The target is a DUF982 domain-containing protein from a Mesorhizobium species.

Target sequence: MSELILPTPMRIKPHGSDTIRDVATLRDASEILIDWRQAKRGPFYQAAREKVEAALETQRGAAEAQEAFAALCSHAGVLVR

Starting nanobody, numbered sequentially rather than by an antibody scheme: QVQLQESGGGLVQAGGSLRLSCAASGRTSSIYLMGWFRQAPGTEREFVAAIFWSDLKTYYADSVKGRFTISIDKAKNTVYLQMNSLKPEDTAVYYCAAFKRSYGFGLERYWGQGTQVTVSS

Predicted starting complex, target first:
Amino acid sequence: MSELILPTPMRIKPHGSDTIRDVATLRDASEILIDWRQAKRGPFYQAAREKVEAALETQRGAAEAQEAFAALCSHAGVLVR
Amino acid sequence: QVQLQESGGGLVQAGGSLRLSCAASGRTSSIYLMGWFRQAPGTEREFVAAIFWSDLKTYYADSVKGRFTISIDKAKNTVYLQMNSLKPEDTAVYYCAAFKRSYGFGLERYWGQGTQVTVSS
Repeated sequence: MSELILPTPMRIKPHGSDTIRDVATLRDASEILIDWRQAKRGPFYQAAREKVEAALETQRGAAEAQEAFAALCSHAGVLVR
Repeated sequence: QVQLQESGGGLVQAGGSLRLSCAASGRTSSIYLMGWFRQAPGTEREFVAAIFWSDLKTYYADSVKGRFTISIDKAKNTVYLQMNSLKPEDTAVYYCAAFKRSYGFGLERYWGQGTQVTVSS
């Protein structure tokens, strides 16, 4: 079971997109990180990637991974409220 | 709900050091990330350093790696930025930021008032 449910579901609207993506699992977050623009992969991206990957590997720490992912999305201006 | 108070800014010559402090007060129990940003006149506010509360993992902008160190005193809800080998290009207003878990979609961000750092050549 590689899929972990996030404590709080999220919605994001990627820049240049007319669609909102639902993020309910660590796999959903991982897929968004895979698609993250290379030129935008700064320290917030690094933190999110590391914590999401660690949580998927250990099957623990979904809350910490979500915190890092949410901080990234807020910093990038893509978090939908 | 969260108040951030920066201190420690000032005037220093290039090559010198400063230590900034930022104390968080109010409803602080769900803060999970604190950090520092800076803004020089005519530029965008830029990320400097951050520390996660739970695991103390740190992240830095490339321009400050090896010179700046972020640390935390959890008992005081205070984050510090030790700035060594300062350069004129480090001149900016430095802002403390706190990221707090919030009900629902999970993020509130708070800013301090800023503290001026001026590095003369």

Every structure and outcome here reflects a computed view of the interface, and none is a lab measurement.

The first mutant is R101W+R109T, both in the binder's CDR3. Arg101 forms a salt bridge with target Glu67, while Arg109 only grazes target Ser74 and His75. Swap in this pair and the nanobody ends up a weaker predicted binder than the starting design. The mutant has no reliable placement on the target. Losing the salt bridge is the likeliest cause, since tryptophan has no charge to offer, but the two changes aren't tested apart.

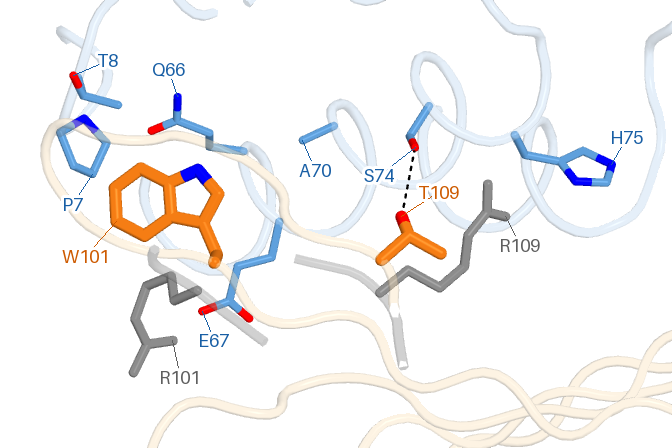
R101W+R109T near target Glu67, Ser74 and His75, with old side chains in gray, new ones in orange and target residues in blue. These views use one predicted model apiece and draw its polar contacts as dashes; only those that persist from model to model count as bonds in the text.

Y59F removes a hydroxyl from CDR2, where Tyr59 rests against target Ala47 and hydrogen bonds to Glu50. As far as predicted binding goes, the change is detrimental. The modelled complex becomes uncertain. Because phenylalanine keeps the ring, the hydroxyl's bond to Glu50 is probably what is missed.

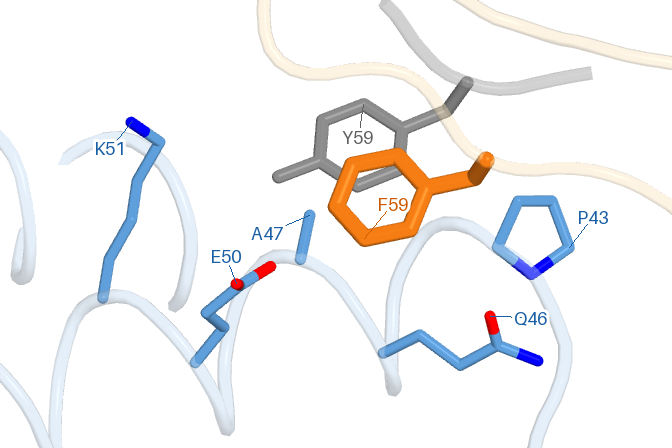
Y59F beside target Ala47 and Glu50.

Y59W+F105E replaces the same tyrosine along with CDR3 Phe105, which lies against target Pro9, Met10 and Arg81. The predicted binding outlook is strongly negative, and no dependable pose emerges. Tryptophan is unlikely to reproduce the bond to target Glu50, and glutamate puts a charge where a nonpolar ring was, so either could contribute.

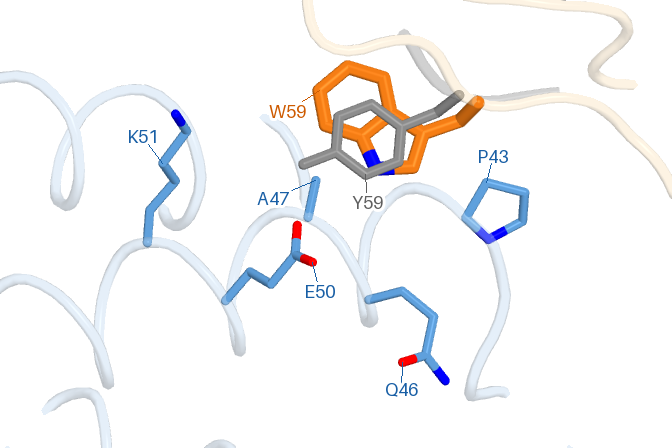
Y59W, one change of the pair, with target Pro43, Ala47 and Glu50.

In K57R+G106Q, the original CDR2 Lys57 forms a salt bridge with target Glu50, and CDR3 Gly106 has no steady partner. This mutant is predicted to be affinity-enhancing and becomes the current lead. Arg57 keeps the salt bridge, and Gln106 adds a hydrogen bond to target Ser74.

The pose also shifts. Binder Tyr32 picks up target Phe44 and Ala71, and binder Leu33 reaches Phe44 too. Meanwhile, framework Phe37 and Phe47 let go of Phe44, and binder Phe52 leaves target Lys51. The new hydrogen bond and the CDR1 packing plausibly explain the gain, though neither change can take sole credit.

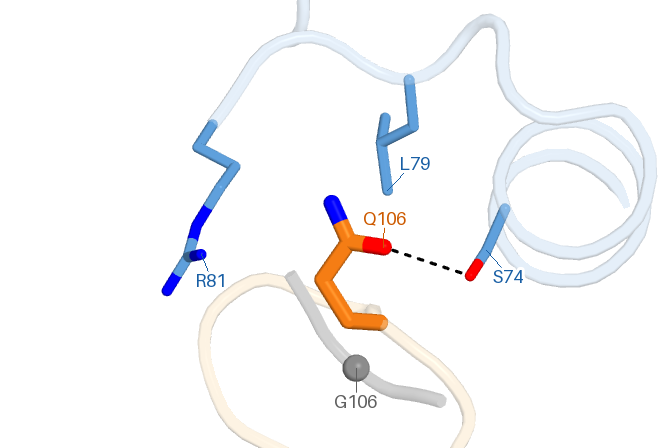
G106Q near target Ser74, Leu79 and Arg81, with the old binder laid onto the new pose.

Y32D+D55Y is built on that lead. Binder Tyr32 contacts target Phe44, Glu67 and Ala71, while CDR2 Asp55 pairs with target Lys51 but also sits near the like-charged Glu64. This mutant is expected to bind far less avidly than the current lead. Its new contacts can't be assigned with confidence. Asp32 would trade aromatic packing for a negative charge near Glu67, and Tyr55 gives up a salt bridge, costs that seem to outweigh any relief of repulsion.

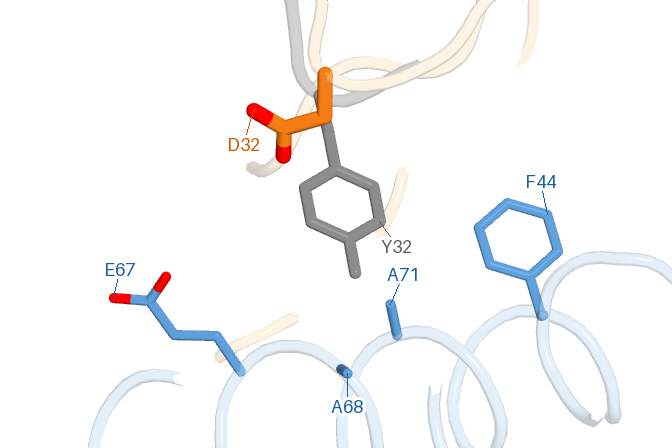
Y32D among target Phe44, Glu67, Ala68 and Ala71.

L33F+F99L exchanges the side chains of two binder residues that both touch target Phe44, with CDR3 Phe99 also meeting target His75. Make the swap and you get a much weaker predicted binder, with no settled position on the target. The composition is unchanged, which suggests that this patch cares about shape as well as hydrophobicity.

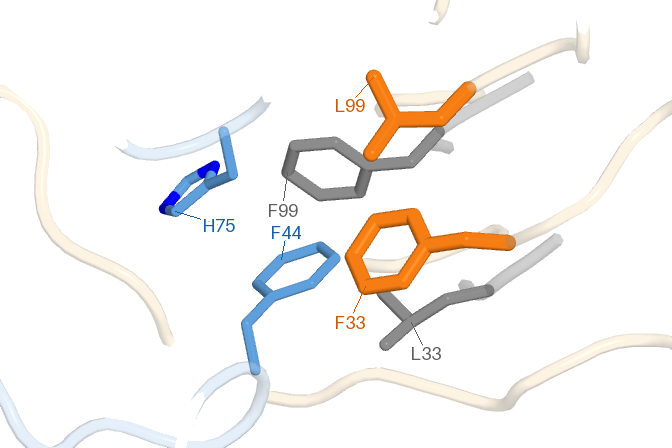
L33F+F99L around target Phe44 and His75.

F99G+L107S changes Phe99 again, along with CDR3 Leu107, which nestles against target Phe44 and Ala71 and has a backbone hydrogen bond to Ser74. For modelled binding, the pair is highly detrimental, and the resulting pose is unreliable. A backbone bond could survive in principle, so the likelier problem is stripping two large nonpolar side chains away from Phe44.

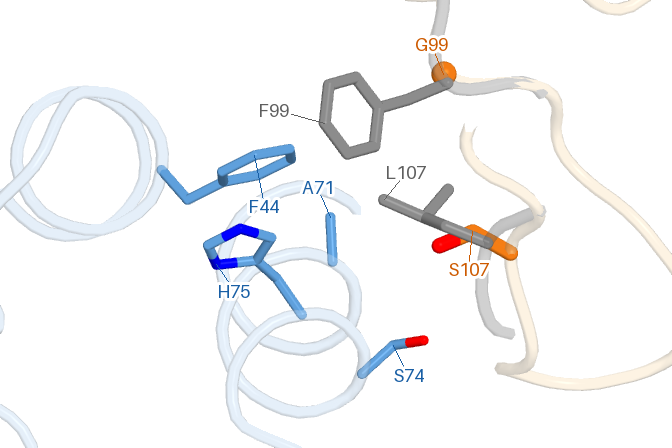
F99G+L107S laid onto the earlier design's pose, with target Phe44, Ala71, Ser74 and His75.

F99V changes only the binder ring that meets target Phe44 and His75. The computed outlook for binding is strongly negative. No convincing complex forms, and this time position 99 alone is responsible. Valine is hydrophobic, but it is probably too short to span both target rings.

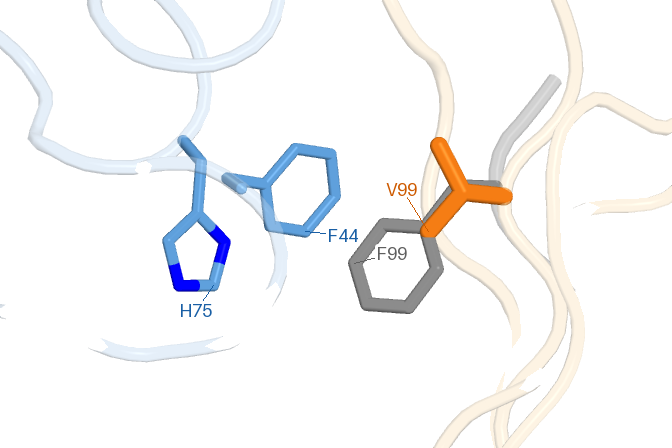
F99V facing target Phe44 and His75.

Over in CDR2, A50S+F52L alters Ala50, which sits against target Pro43, and Phe52, which leans on target Ala47. The prediction classes this mutant as affinity-enhancing, so it becomes the current lead. Ser50 only brushes Pro43, and Leu52 makes glancing contact with target Ala47 and Lys51. Both positions now pack less, so the contacts don't explain the gain.

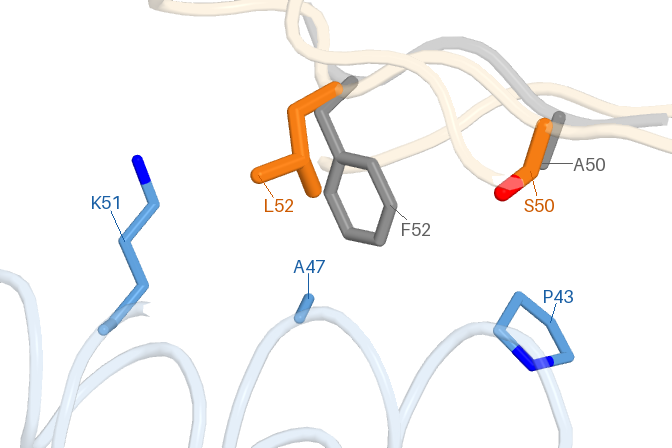
A50S+F52L beside target Pro43, Ala47 and Lys51.

F105N replaces a CDR3 ring that, in the present pose, lies across target Thr8, Gln66 and Ala70. The mutant is expected to bind less avidly than the current lead. Asn105 retains only Ala70, presumably because a small polar side chain can't cover the same surface.

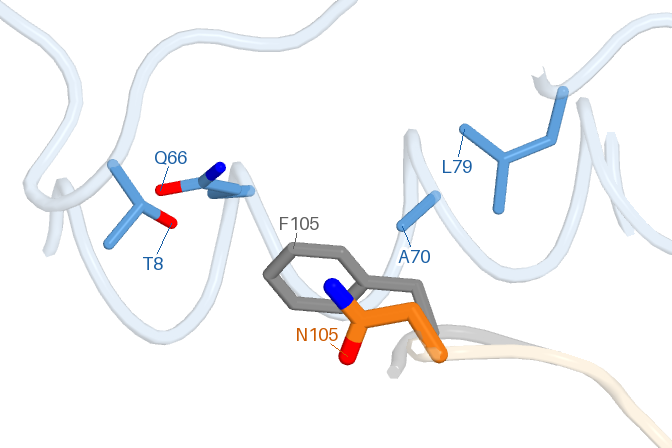
F105N with target Thr8, Gln66 and Ala70.

F99M puts a long, flexible side chain where binder Phe99 meets target Phe44 and His75. With methionine swapped in, the nanobody ends up a far weaker binder in the prediction, and its placement is uncertain. Extra reach over valine evidently isn't enough, which points to a need for a flat, rigid ring.

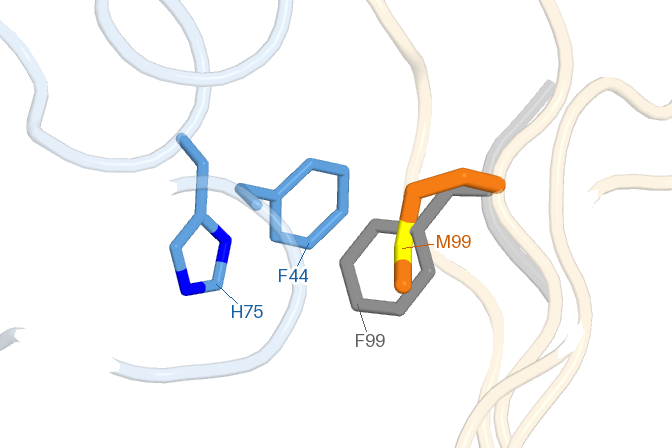
F99M laid onto the earlier design's pose, next to target Phe44 and His75.

Y32I alters the CDR1 tyrosine that touches target Phe44, Glu67 and Ala71. In terms of predicted binding, it is severely detrimental. There is no trustworthy pose to inspect, but isoleucine brings no charge, so the likely cost is losing the tyrosine's broad surface. That loss may also have hurt the earlier mutant containing Asp32.

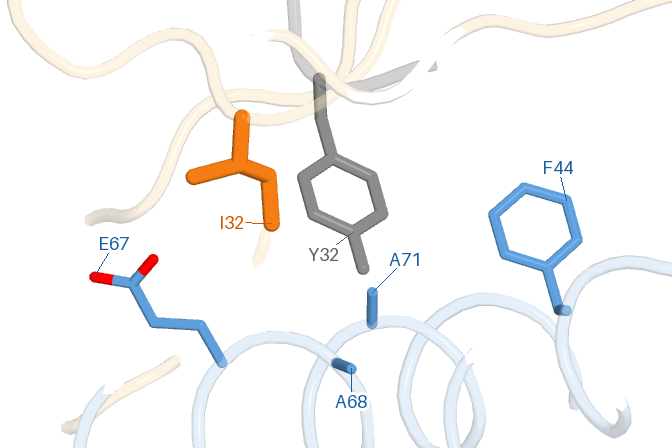
Y32I among target Phe44, Glu67 and Ala71.

Y59L revisits binder Tyr59, which now lies along target Gln46, Ala47 and Glu50 and still hydrogen bonds to Glu50. The modelled binding outlook is negative. Leu59 touches target Pro43 and Gln46 but loses Ala47 and Glu50. As with phenylalanine, nonpolar packing apparently can't stand in for the hydrogen bond.

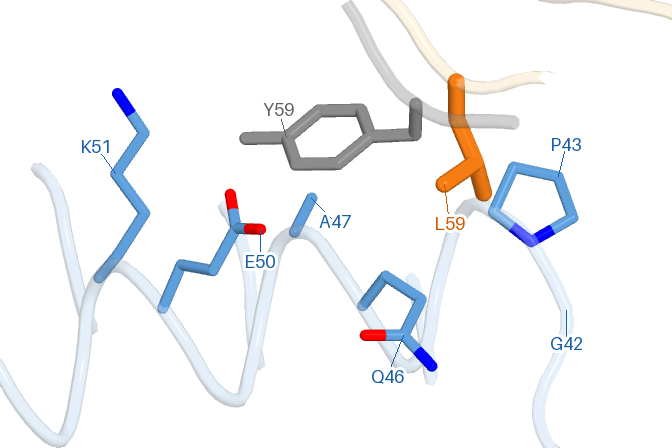
Y59L alongside target Pro43, Gln46, Ala47 and Glu50.

S50A returns binder Ser50, which only skims target Pro43, to its original alanine. This mutant is computed to be affinity-enhancing and takes over as the current lead. Ala50 packs against Pro43 again, and binder Tyr59 gains contact with it too. A methyl group probably suits the nonpolar proline ring better than a hydroxyl does. Since F52L is now the only difference from the K57R+G106Q lead, it also follows that Leu52 supplied the gain in A50S+F52L.

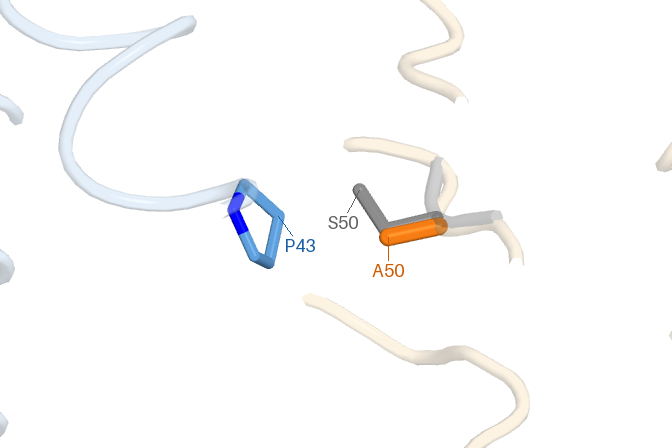
S50A next to target Pro43.

Y103P+F105Y changes two CDR3 residues. Tyr103 has no persistent target contact, and Phe105 covers target Thr8, Gln66 and Ala70. The mutant is expected to bind about as avidly as the current lead, which stays in place. Pro103 likewise finds no steady partner, while Tyr105 keeps Gln66 and Ala70 and trades Thr8 for target Glu67, seemingly an even exchange.

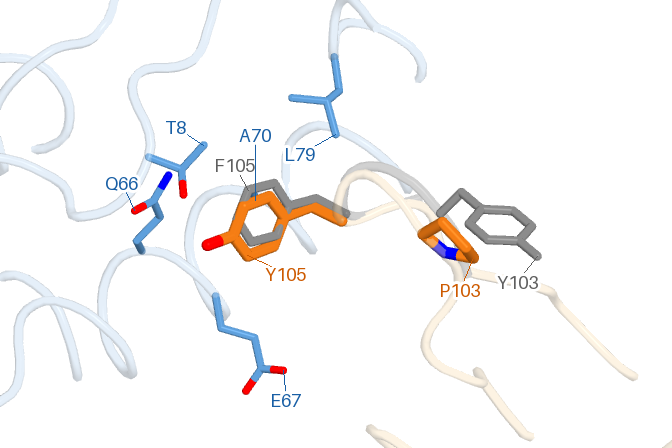
Y103P+F105Y with target Thr8, Gln66, Glu67 and Ala70.

F105Y alone adds a hydroxyl to that ring over target Thr8, Gln66 and Ala70. Swap it in and predicted binding ends up much like that of the current lead, so it isn't carried forward. Tyr105 again touches target Gln66, Glu67 and Ala70. Either ring appears to serve, and the comparison suggests that Y103P makes little difference.

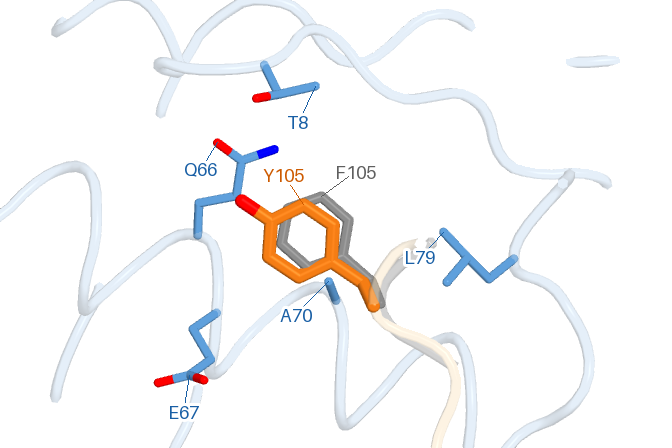
F105Y near target Thr8, Gln66, Glu67 and Ala70.

F99Y+F105G adds a hydroxyl to the binder ring on target Phe44 and His75 and removes the ring that covers target Thr8, Gln66 and Ala70. As far as computed binding goes, the combination is very detrimental. Tyr99 keeps both partners, but Gly105 only grazes target Ser74 and Leu79, and binder Tyr59 loses target Pro43. The missing ring at 105 is a plausible cause, in line with F105N, although a penalty from the new hydroxyl can't be excluded.

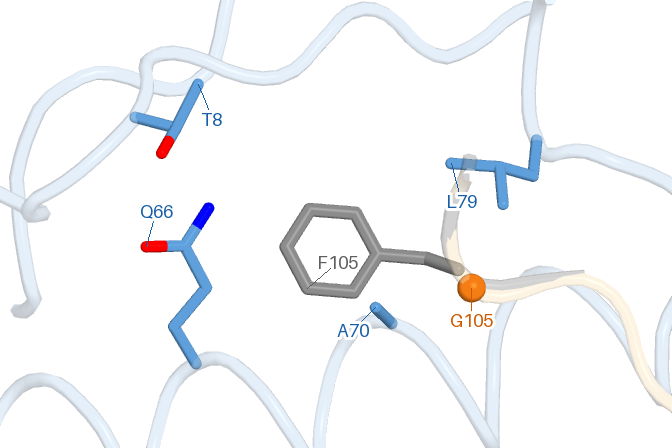
F105G with target Thr8, Gln66, Ala70 and Leu79.

The best design overall is the lead reached with S50A, which differs from the start by F52L+K57R+G106Q. It is predicted to bind far better than the starting nanobody, and its interface is modelled with confidence.

Final sequence: QVQLQESGGGLVQAGGSLRLSCAASGRTSSIYLMGWFRQAPGTEREFVAAILWSDLRTYYADSVKGRFTISIDKAKNTVYLQMNSLKPEDTAVYYCAAFKRSYGFQLERYWGQGTQVTVSS

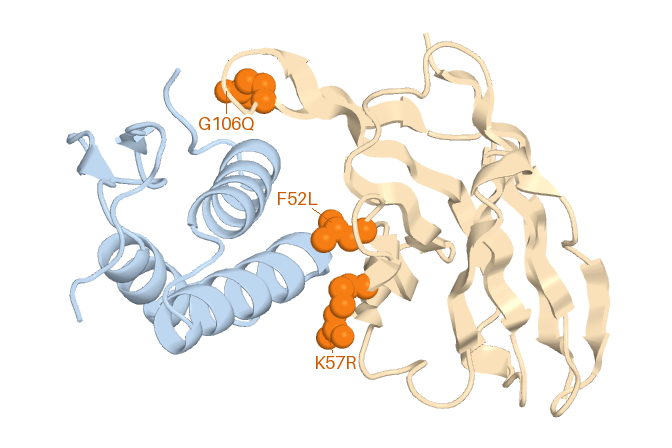
The whole final complex, with the target in pale blue, the binder in pale orange and side chains that differ from the start as orange spheres.

The predictions favor a binder that surrounds target Phe44 with closely fitting side chains. Binder Tyr32 and Phe99 matter most among the positions changed singly, and both appear to need an aromatic ring, with Leu33 and Leu107 completing the cluster. Binder position 105 does well with phenylalanine or tyrosine over target Gln66 and Ala70. In CDR2, alanine is preferred to serine at 50, against target Pro43, and leucine to phenylalanine at 52.

Around that core, the favored design pairs binder Tyr59 and Arg57 with target Glu50, and binder Asp55, Arg101 and Gln106 with target Lys51, Glu67 and Ser74, respectively. Of these, only Tyr59 is tested alone, and its hydroxyl looks important. The predictions argue against aliphatic replacements at 32 or 99, small side chains at 105, and giving up the polar partners of target Glu50, Lys51 and Glu67.